User: The target is acetolactate synthase from Alphaproteobacteria, possibly just one domain: MALPSGRLVTFHDSIRDDAGETLRFRFLEPDLGMVVEFVPYASLEADMRFLCEIYALDRLDGAASTQIFISISDRPVEFGTQDPDAAQVFEAYRPEDGACIWEGF

The starting design is an 80-residue minibinder: HNIEELGGGGLYRVEVGDFNVIILLQGDMADARIIDLENPSRQESAEMKIDPSLPFVEDILNEVVDYVEKVVDVILKRRQ

In silico complex, binder last:
């Protein structure tokens, strides 16, 4: 998938928590470790918001989910495990009227 | 490490080396934002599952900080 920044990511997997209140859409970018050092975070957030709006919103499966996490990692990481060698970014969003509203902390 | 609670809702702040770290504890997950203090536009993230056997939030946060220290070490190695 091409990002607005011109970088390419691939979809890895999605994870729904047992309560169905959080959906995680996880993407891969092998060069992310270099990207995070040179690309301002505001640009990375905009790319993740694009993935939320273009990819994730169509895949809610009718769930009344209140939170979407978008992540990009340089390698596949098993969910819930620690991998300090992985470079990762992620953001949380709330779907509203066909858009993803940033819930940054 | 001096861990500061940021209001309610499971949000905490700590400095790890030259990084400002914001930790959200939510459900069974800890999510950390790792911000370079000298260049705040450089940020990475880390997440881990919370150990359900830990009875106190302080113990959970110490485990998160231990993990973040390893992540920060890797960040610094990439820059060499």
């Amino acid at each position: 998938m091409a990002l607005p920044s011109g970088r390419l990511v691939t979809f890895h997997d999605s994870i729904r928590d047992d309560a169905g209140e959080t959906l995680r859409f996880r993407f891969l970018e092998p060069d992310l470790g270099m990207v995070v050092e040179f690309v301002p975070y505001a640009s990375l957030e905009a790319d993740m918001r694009f993935l939320c709006e273009i990819y994730a919103l169509d895949r809610l499966d009718g769930a009344a989910s209140t939170q979407i996490f978008i992540s990009i990692s340089d390698r596949p990481v098993e969910f819930g495990t620690q991998d300090p060698d992985a470079a990762q970014v992620f953001e949380a969003y709330r779907p509203e009227d066909g858009a993803c509203i940033w819930e940054g902390f | 490490h001096n861990i500061e609670e940021l209001g309610g809702g499971g949000l905490y702040r700590v400095e790890v080396g030259d990084f400002n770290v914001i930790i959200l504890l939510q459900g069974d997950m800890a999510d950390a934002r790792i911000i370079d203090l000298e260049n705040p536009s450089r940020q990475e993230s880390a997440e881990m599952k919370i150990d359900p056997s830990l009875p106190f939030v302080e113990d959970i946060l110490n485990e998160v900080v231990d993990y973040v220290e390893k992540v920060v070490d890797v960040i610094l190695k990439r820059r060499q």

Where do they meet?

Model: The structures and the direction of each binding change are computed, with no measurement to confirm them. The binder's fourth strand pairs with the target's backbone at Q88 and lies against V89 and F90. Its helix covers the target's Q82 to A87 loop and reaches G33 and E37, while its other strands meet target F105.

User: In the first round, what does A46R do to binding? That alanine, on the fourth strand, only grazes target Q88 and F90.

Model: Predicted binding becomes stronger, so A46R enters the parent sequence, the best design so far. The arginine hydrogen-bonds to the backbone of target P84 and A86, and binder E47 gains contacts with target F79 and Q88. A side chain larger than alanine may seat the strand better, with or without those bonds.

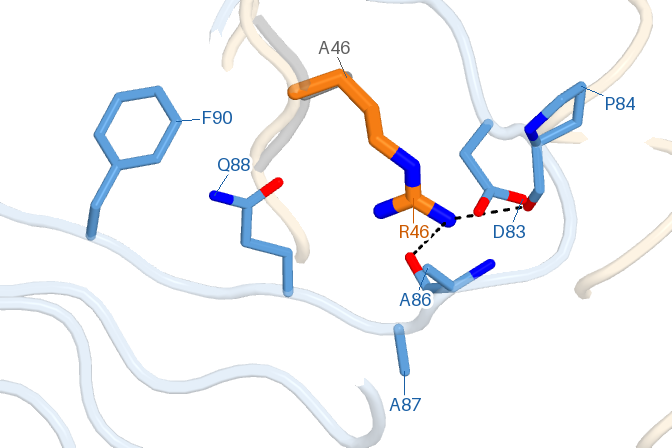
A46R beside target P84, A86 and Q88, with the old side chain gray, the new one orange and target residues blue. Here and below, any dashes link polar atoms that lie close in one sampled model; the text counts only contacts that most of the models share.

User: Any binding penalty from R78Q with R79L? On the helix, R78 rests against target G33 and A87, and R79 forms a salt bridge with target E37.

Model: Yes, a large predicted penalty, so the parent stays. Both new residues merely brush target E37. Losing positive charge beside that glutamate probably contributes, though the two replacements cannot be separated here.

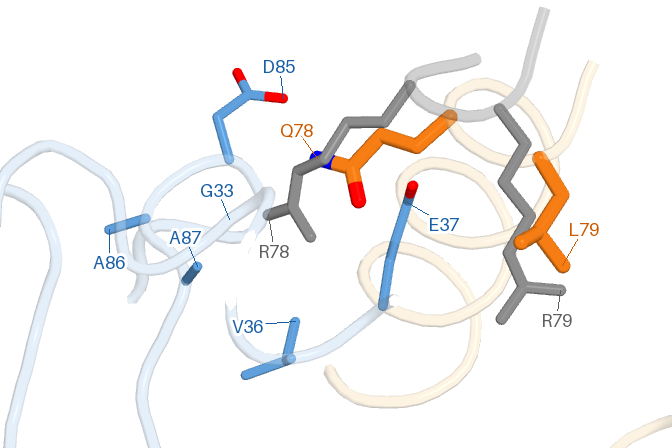
R78Q and R79L near target G33, E37 and A87.

User: What is the effect of I22V with E47T? I22, on the second strand, touches target F105. E47, on the fourth, bridges to target R24, hydrogen-bonds to Q88 and lies against F79 and F90.

Model: Neutral, as predicted, and neither is kept. Valine still reaches target F105, while threonine hardly reaches the glutamate's partners. The contacts do not explain why that loss is tolerated.

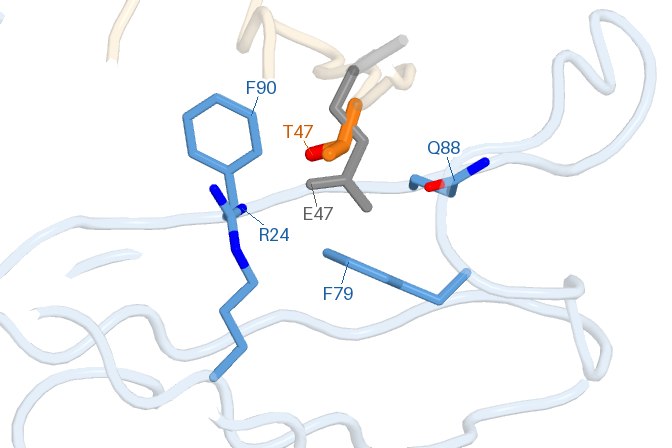
E47T with target R24, F79, Q88 and F90.

User: Does E44Y improve affinity? This fourth-strand glutamate leans on target V36, close to the like charge of E37.

Model: No, predicted affinity drops sharply. Tyrosine keeps target V36 and hydrogen-bonds to E37, but binder R46 loses its bond to target P84, and binder R78 leaves target G33 and nears the positive R75. The bulky ring may disturb its neighbours more than it gains locally.

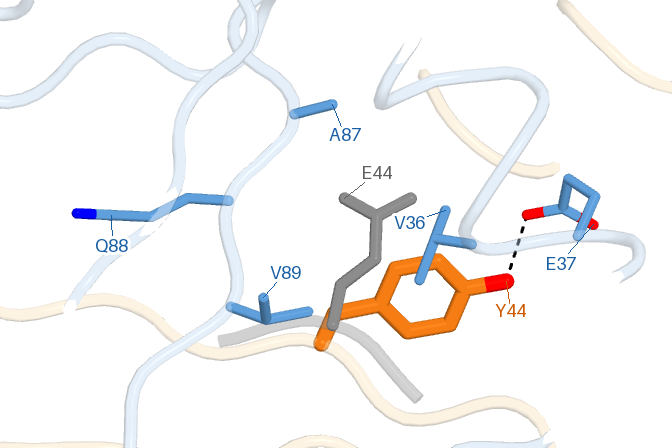
E44Y beside target V36, E37 and A87.

User: Is the binder worse than the parent sequence after L24A with S45F? L24, on the second strand, touches target F105. S45, on the fourth, pairs backbones with target Q88 and contacts V89 and F90.

Model: No, it is predicted to bind better, and both replacements join A46R in the parent. Alanine still touches target F105, while phenylalanine keeps the serine's contacts and adds target Y41. Aromatic packing could help, as could less bulk near F105, so neither gets sole credit.

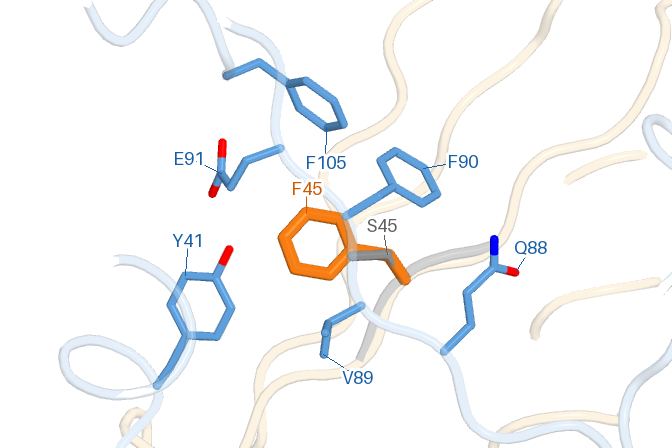
S45F among target Y41, Q88, V89 and F90.

User: What consequence does R78M have, given that helix arginine's contacts with target G33 and A87?

Model: Essentially none; predicted binding is unchanged, and the parent stays. Methionine lies against target G33 and E37, suggesting that a long, flexible side chain can serve here without a charge.

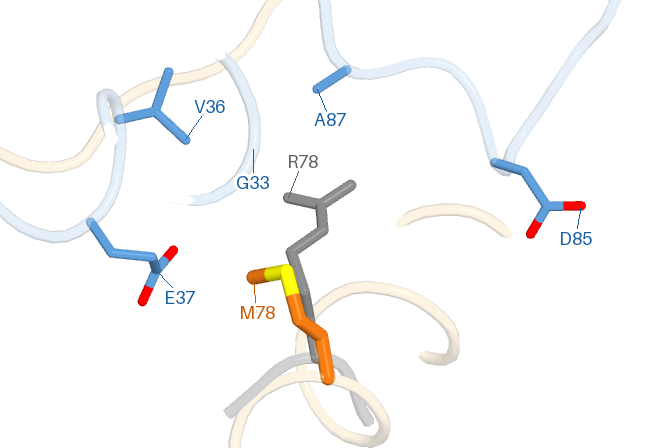
R78M near target G33, E37 and A87.

User: Is there a penalty for S41G with R78E? Loop residue S41 touches target P40 and pairs backbones with Y41, while binder R78 meets target G33 and A87.

Model: Yes, a heavy one in the prediction. Glycine keeps the backbone bond but loses target P40, and glutamate finds no stable contact. Repulsion from target E37 or D85 is plausible, and so is a looser binder loop.

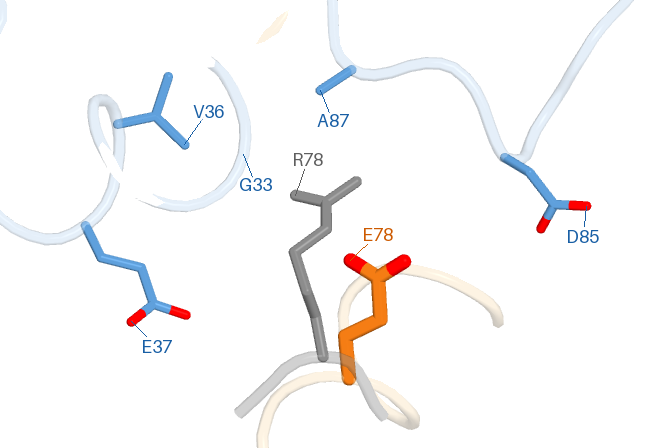
R78E near target G33, E37 and D85.

User: How do A24K and R33Q together affect binding? The old residues, on the second and third strands, both touch target F105, and R33 hydrogen-bonds to its backbone.

Model: Neutrally, by prediction, so neither is carried forward. Both new side chains contact target F105. The hydrogen bond goes, and seems dispensable in this pairing.

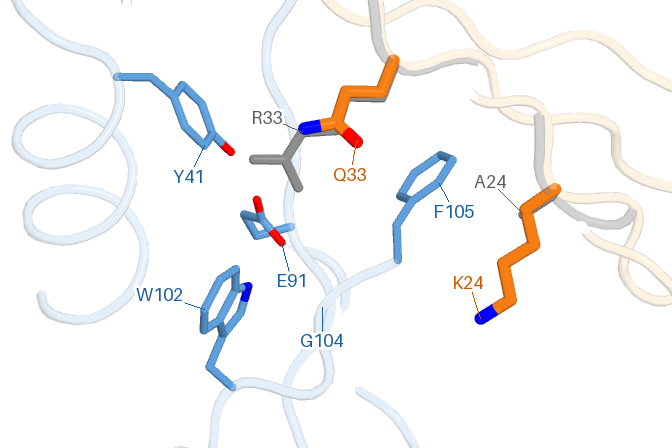
R33Q and A24K around target Y41, E91 and F105.

User: Does R33E alone, replacing that same partner of target F105, improve affinity?

Model: No, computed affinity drops. Glutamate touches target F105 without the backbone bond, and binder L11 loses its contact there. Since glutamine also lacks that bond, the likelier cause is negative charge near target E91.

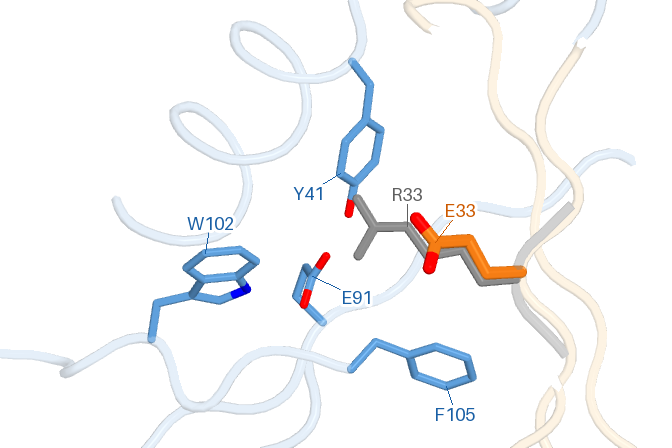
R33E near target E91, W102 and F105.

User: Is the binder worse after E63Y with Y67M, both on the helix? E63 only skims target Q82, while Y67 lies along target Q82, D83 and P84 and hydrogen-bonds to the D83 backbone.

Model: Yes, it is predicted to bind far worse. The new tyrosine touches and hydrogen-bonds to target Q82, but methionine retains only Q82. Losing the ring's hold on this loop is the likely cost, though neither replacement is tested alone.

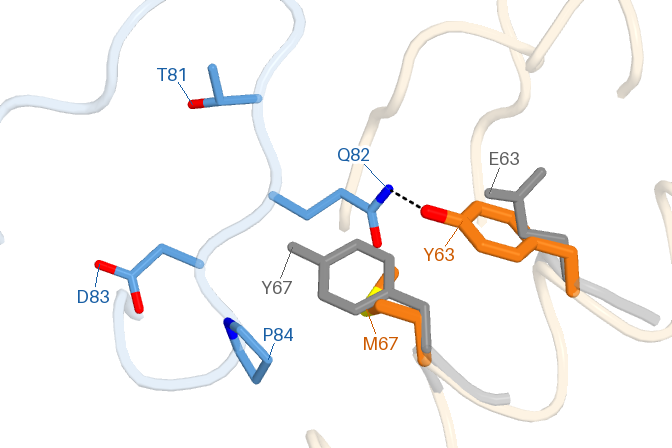
Y67M and E63Y beside target Q82, D83 and P84.

User: What does S41V do to binding? The loop serine contacts target P40 and the backbone of Y41.

Model: Predicted binding is about the same, and serine stays. Valine preserves both contacts, as expected when the hydrogen bond runs between main chains.

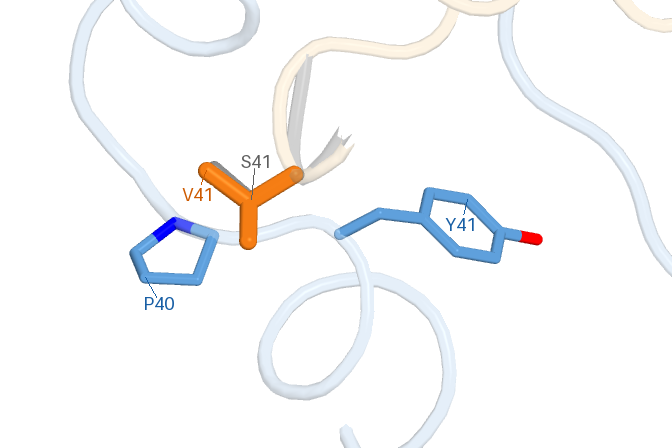
S41V beside target P40 and Y41.

User: Any penalty from K70Q, where the helix lysine rests on target P84?

Model: None predicted, and no bonus either, so lysine stays. Glutamine also rests on target P84, a contact that probably depends on side-chain carbons more than charge.

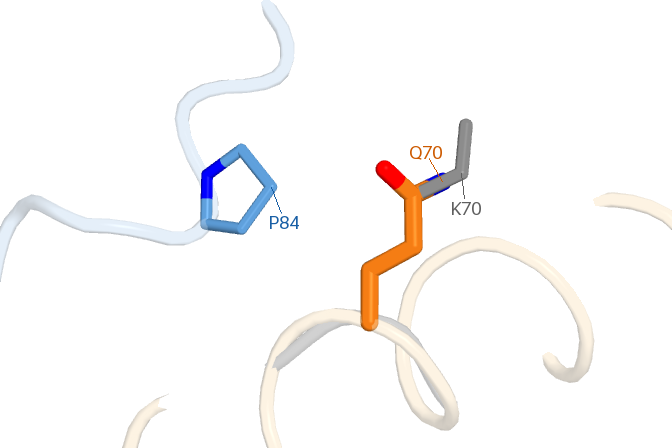
K70Q beside target P84.

User: What is the effect of R78Y, replacing the arginine against target G33 and A87?

Model: Negative, in the prediction. Tyrosine makes no lasting target contact, and binder R42 and R46 lose bonds to the backbone of target E37 and P84, respectively. A rigid ring apparently fits less well than flexible arginine or methionine.

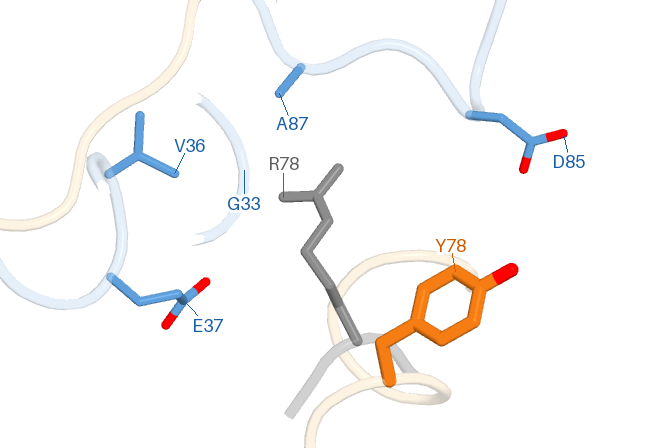
R78Y near target G33, E37 and A87.

User: Does R46V improve affinity? That strand arginine hydrogen-bonds to the backbone of target P84 and A86.

Model: No, predicted affinity holds steady, and arginine stays. Valine loses both bonds and only grazes target Q88 and F90. Those bonds alone therefore seem not to explain the earlier gain over alanine; valine's preference for strands might compensate.

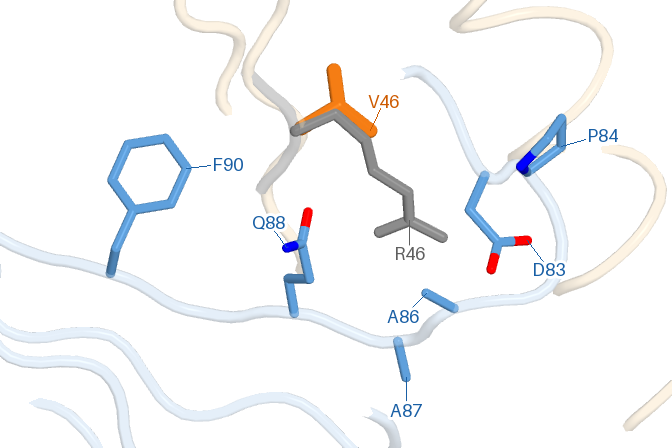
R46V near target P84, A86, Q88 and F90.

User: Is the binder worse with R33N and R46I together? R33 bonds to the target's backbone at F105, and R46 at P84 and A86.

Model: Yes, far worse by prediction. The variant cannot be placed reliably on the target, so there are no contacts to explain why. Each arginine is replaced without cost in another round, which evidently does not guarantee this combination.

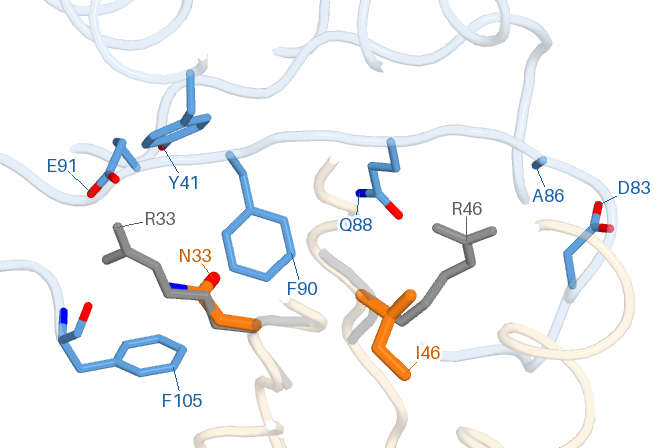
R33N and R46I, overlaid on the parent's pose, near target A86, E91 and F105.

User: What consequence does V74T have? This helix valine sits against target P84 and D85.

Model: Modelled binding is unchanged, and valine stays. Threonine keeps both contacts and hydrogen-bonds to the backbone of target P84, while binder R46 loses its bond there. One bond may simply substitute for the other.

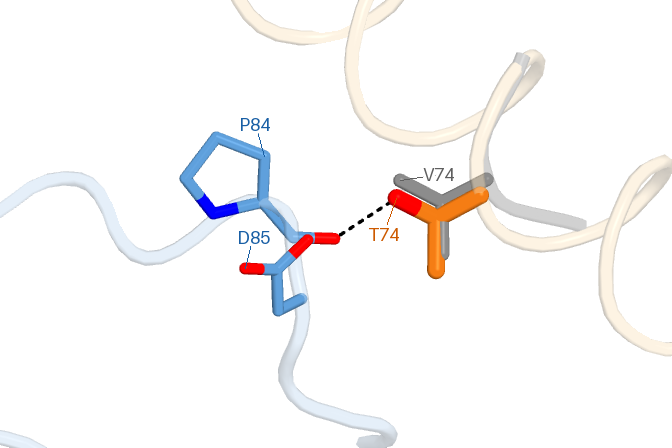
V74T beside target P84 and D85.

User: Any penalty from S41L, at the loop serine touching target P40 and Y41?

Model: Neither penalty nor bonus is predicted, so it is not kept. Like valine, leucine retains target P40 and the backbone bond to Y41, and its extra bulk seems to add nothing.

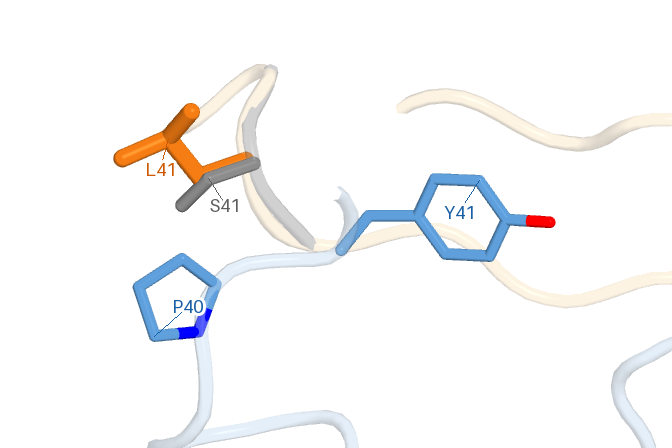
S41L beside target P40 and Y41.

User: What is the effect of M29R with F45L? M29, on the third strand, touches target F79. F45 contacts target Y41, V89 and F90 and pairs backbones with Q88.

Model: Neutral, as modelled, and the parent stays. Leucine keeps the phenylalanine's contacts. Arginine trades target F79 for a salt bridge to D17 but approaches target R24, which loses its bridge to binder E47. These changes may offset each other.

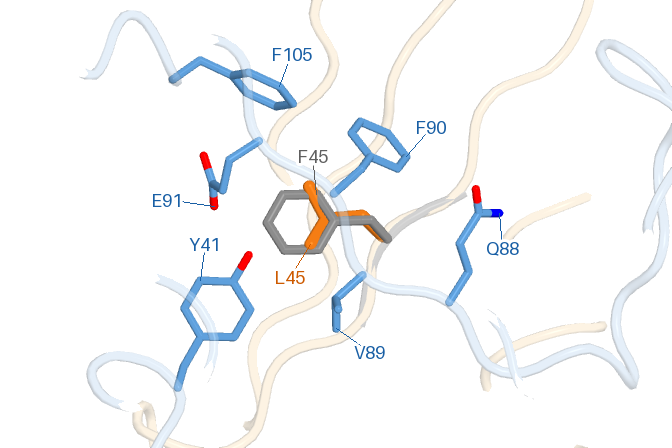
F45L among target Y41, V89 and F90.

User: Does F45N improve affinity? It replaces the same ring against target Y41, V89 and F90.

Model: No, predicted affinity is steady, and phenylalanine stays. Asparagine keeps the pairing with target Q88 and the contacts with V89 and F90, and hydrogen-bonds to Y41 and the F90 backbone. Polar bonds can apparently stand in for the ring's packing.

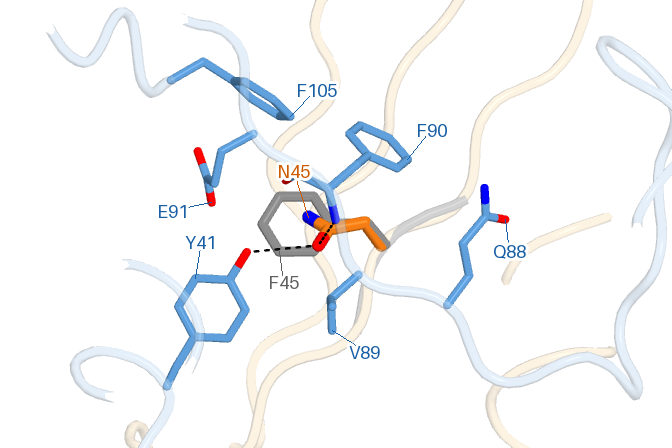
F45N among target Y41, Q88, V89 and F90.

User: Which design is best overall?

Model: The one carrying L24A, S45F and A46R, which has a confidently modelled interface and is predicted to bind far better than the start: HNIEELGGGGLYRVEVGDFNVIIALQGDMADARIIDLENPSRQEFREMKIDPSLPFVEDILNEVVDYVEKVVDVILKRRQ

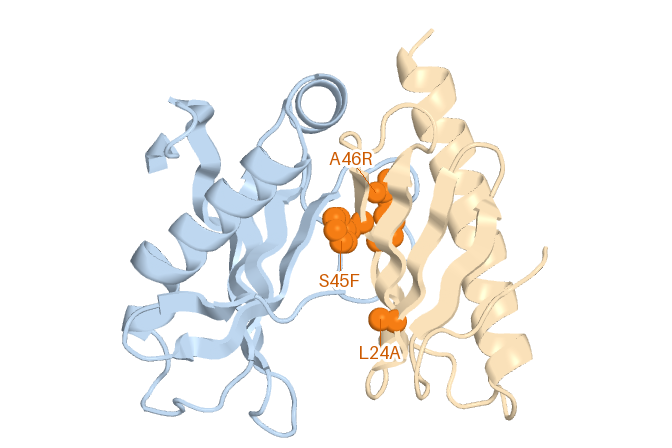
The final complex, with the target pale blue, the binder pale orange and the side chains from L24A, S45F and A46R as orange spheres.

User: What does this target want from a binder?

Model: The predictions favor a strand paired with target Q88 through binder position 45, where phenylalanine, asparagine or, alongside M29R, leucine reaches target Y41. Phenylalanine's gain comes together with alanine at 24, so either may matter. At 46, arginine does better than alanine, and valine does about as well as arginine.

On the helix, they favor tyrosine at 67 across the target's Q82 to P84 loop and arginine at 79 beside target E37, although both lessons rest on paired replacements. Position 78 suits a long, flexible arginine or methionine that reaches target G33. Binder positions 41, 70 and 74 tolerate replacements that preserve their contacts.

They disfavor tyrosine at 44 or 78, glutamate at 33 and probably at 78, and the combination of R33N with R46I.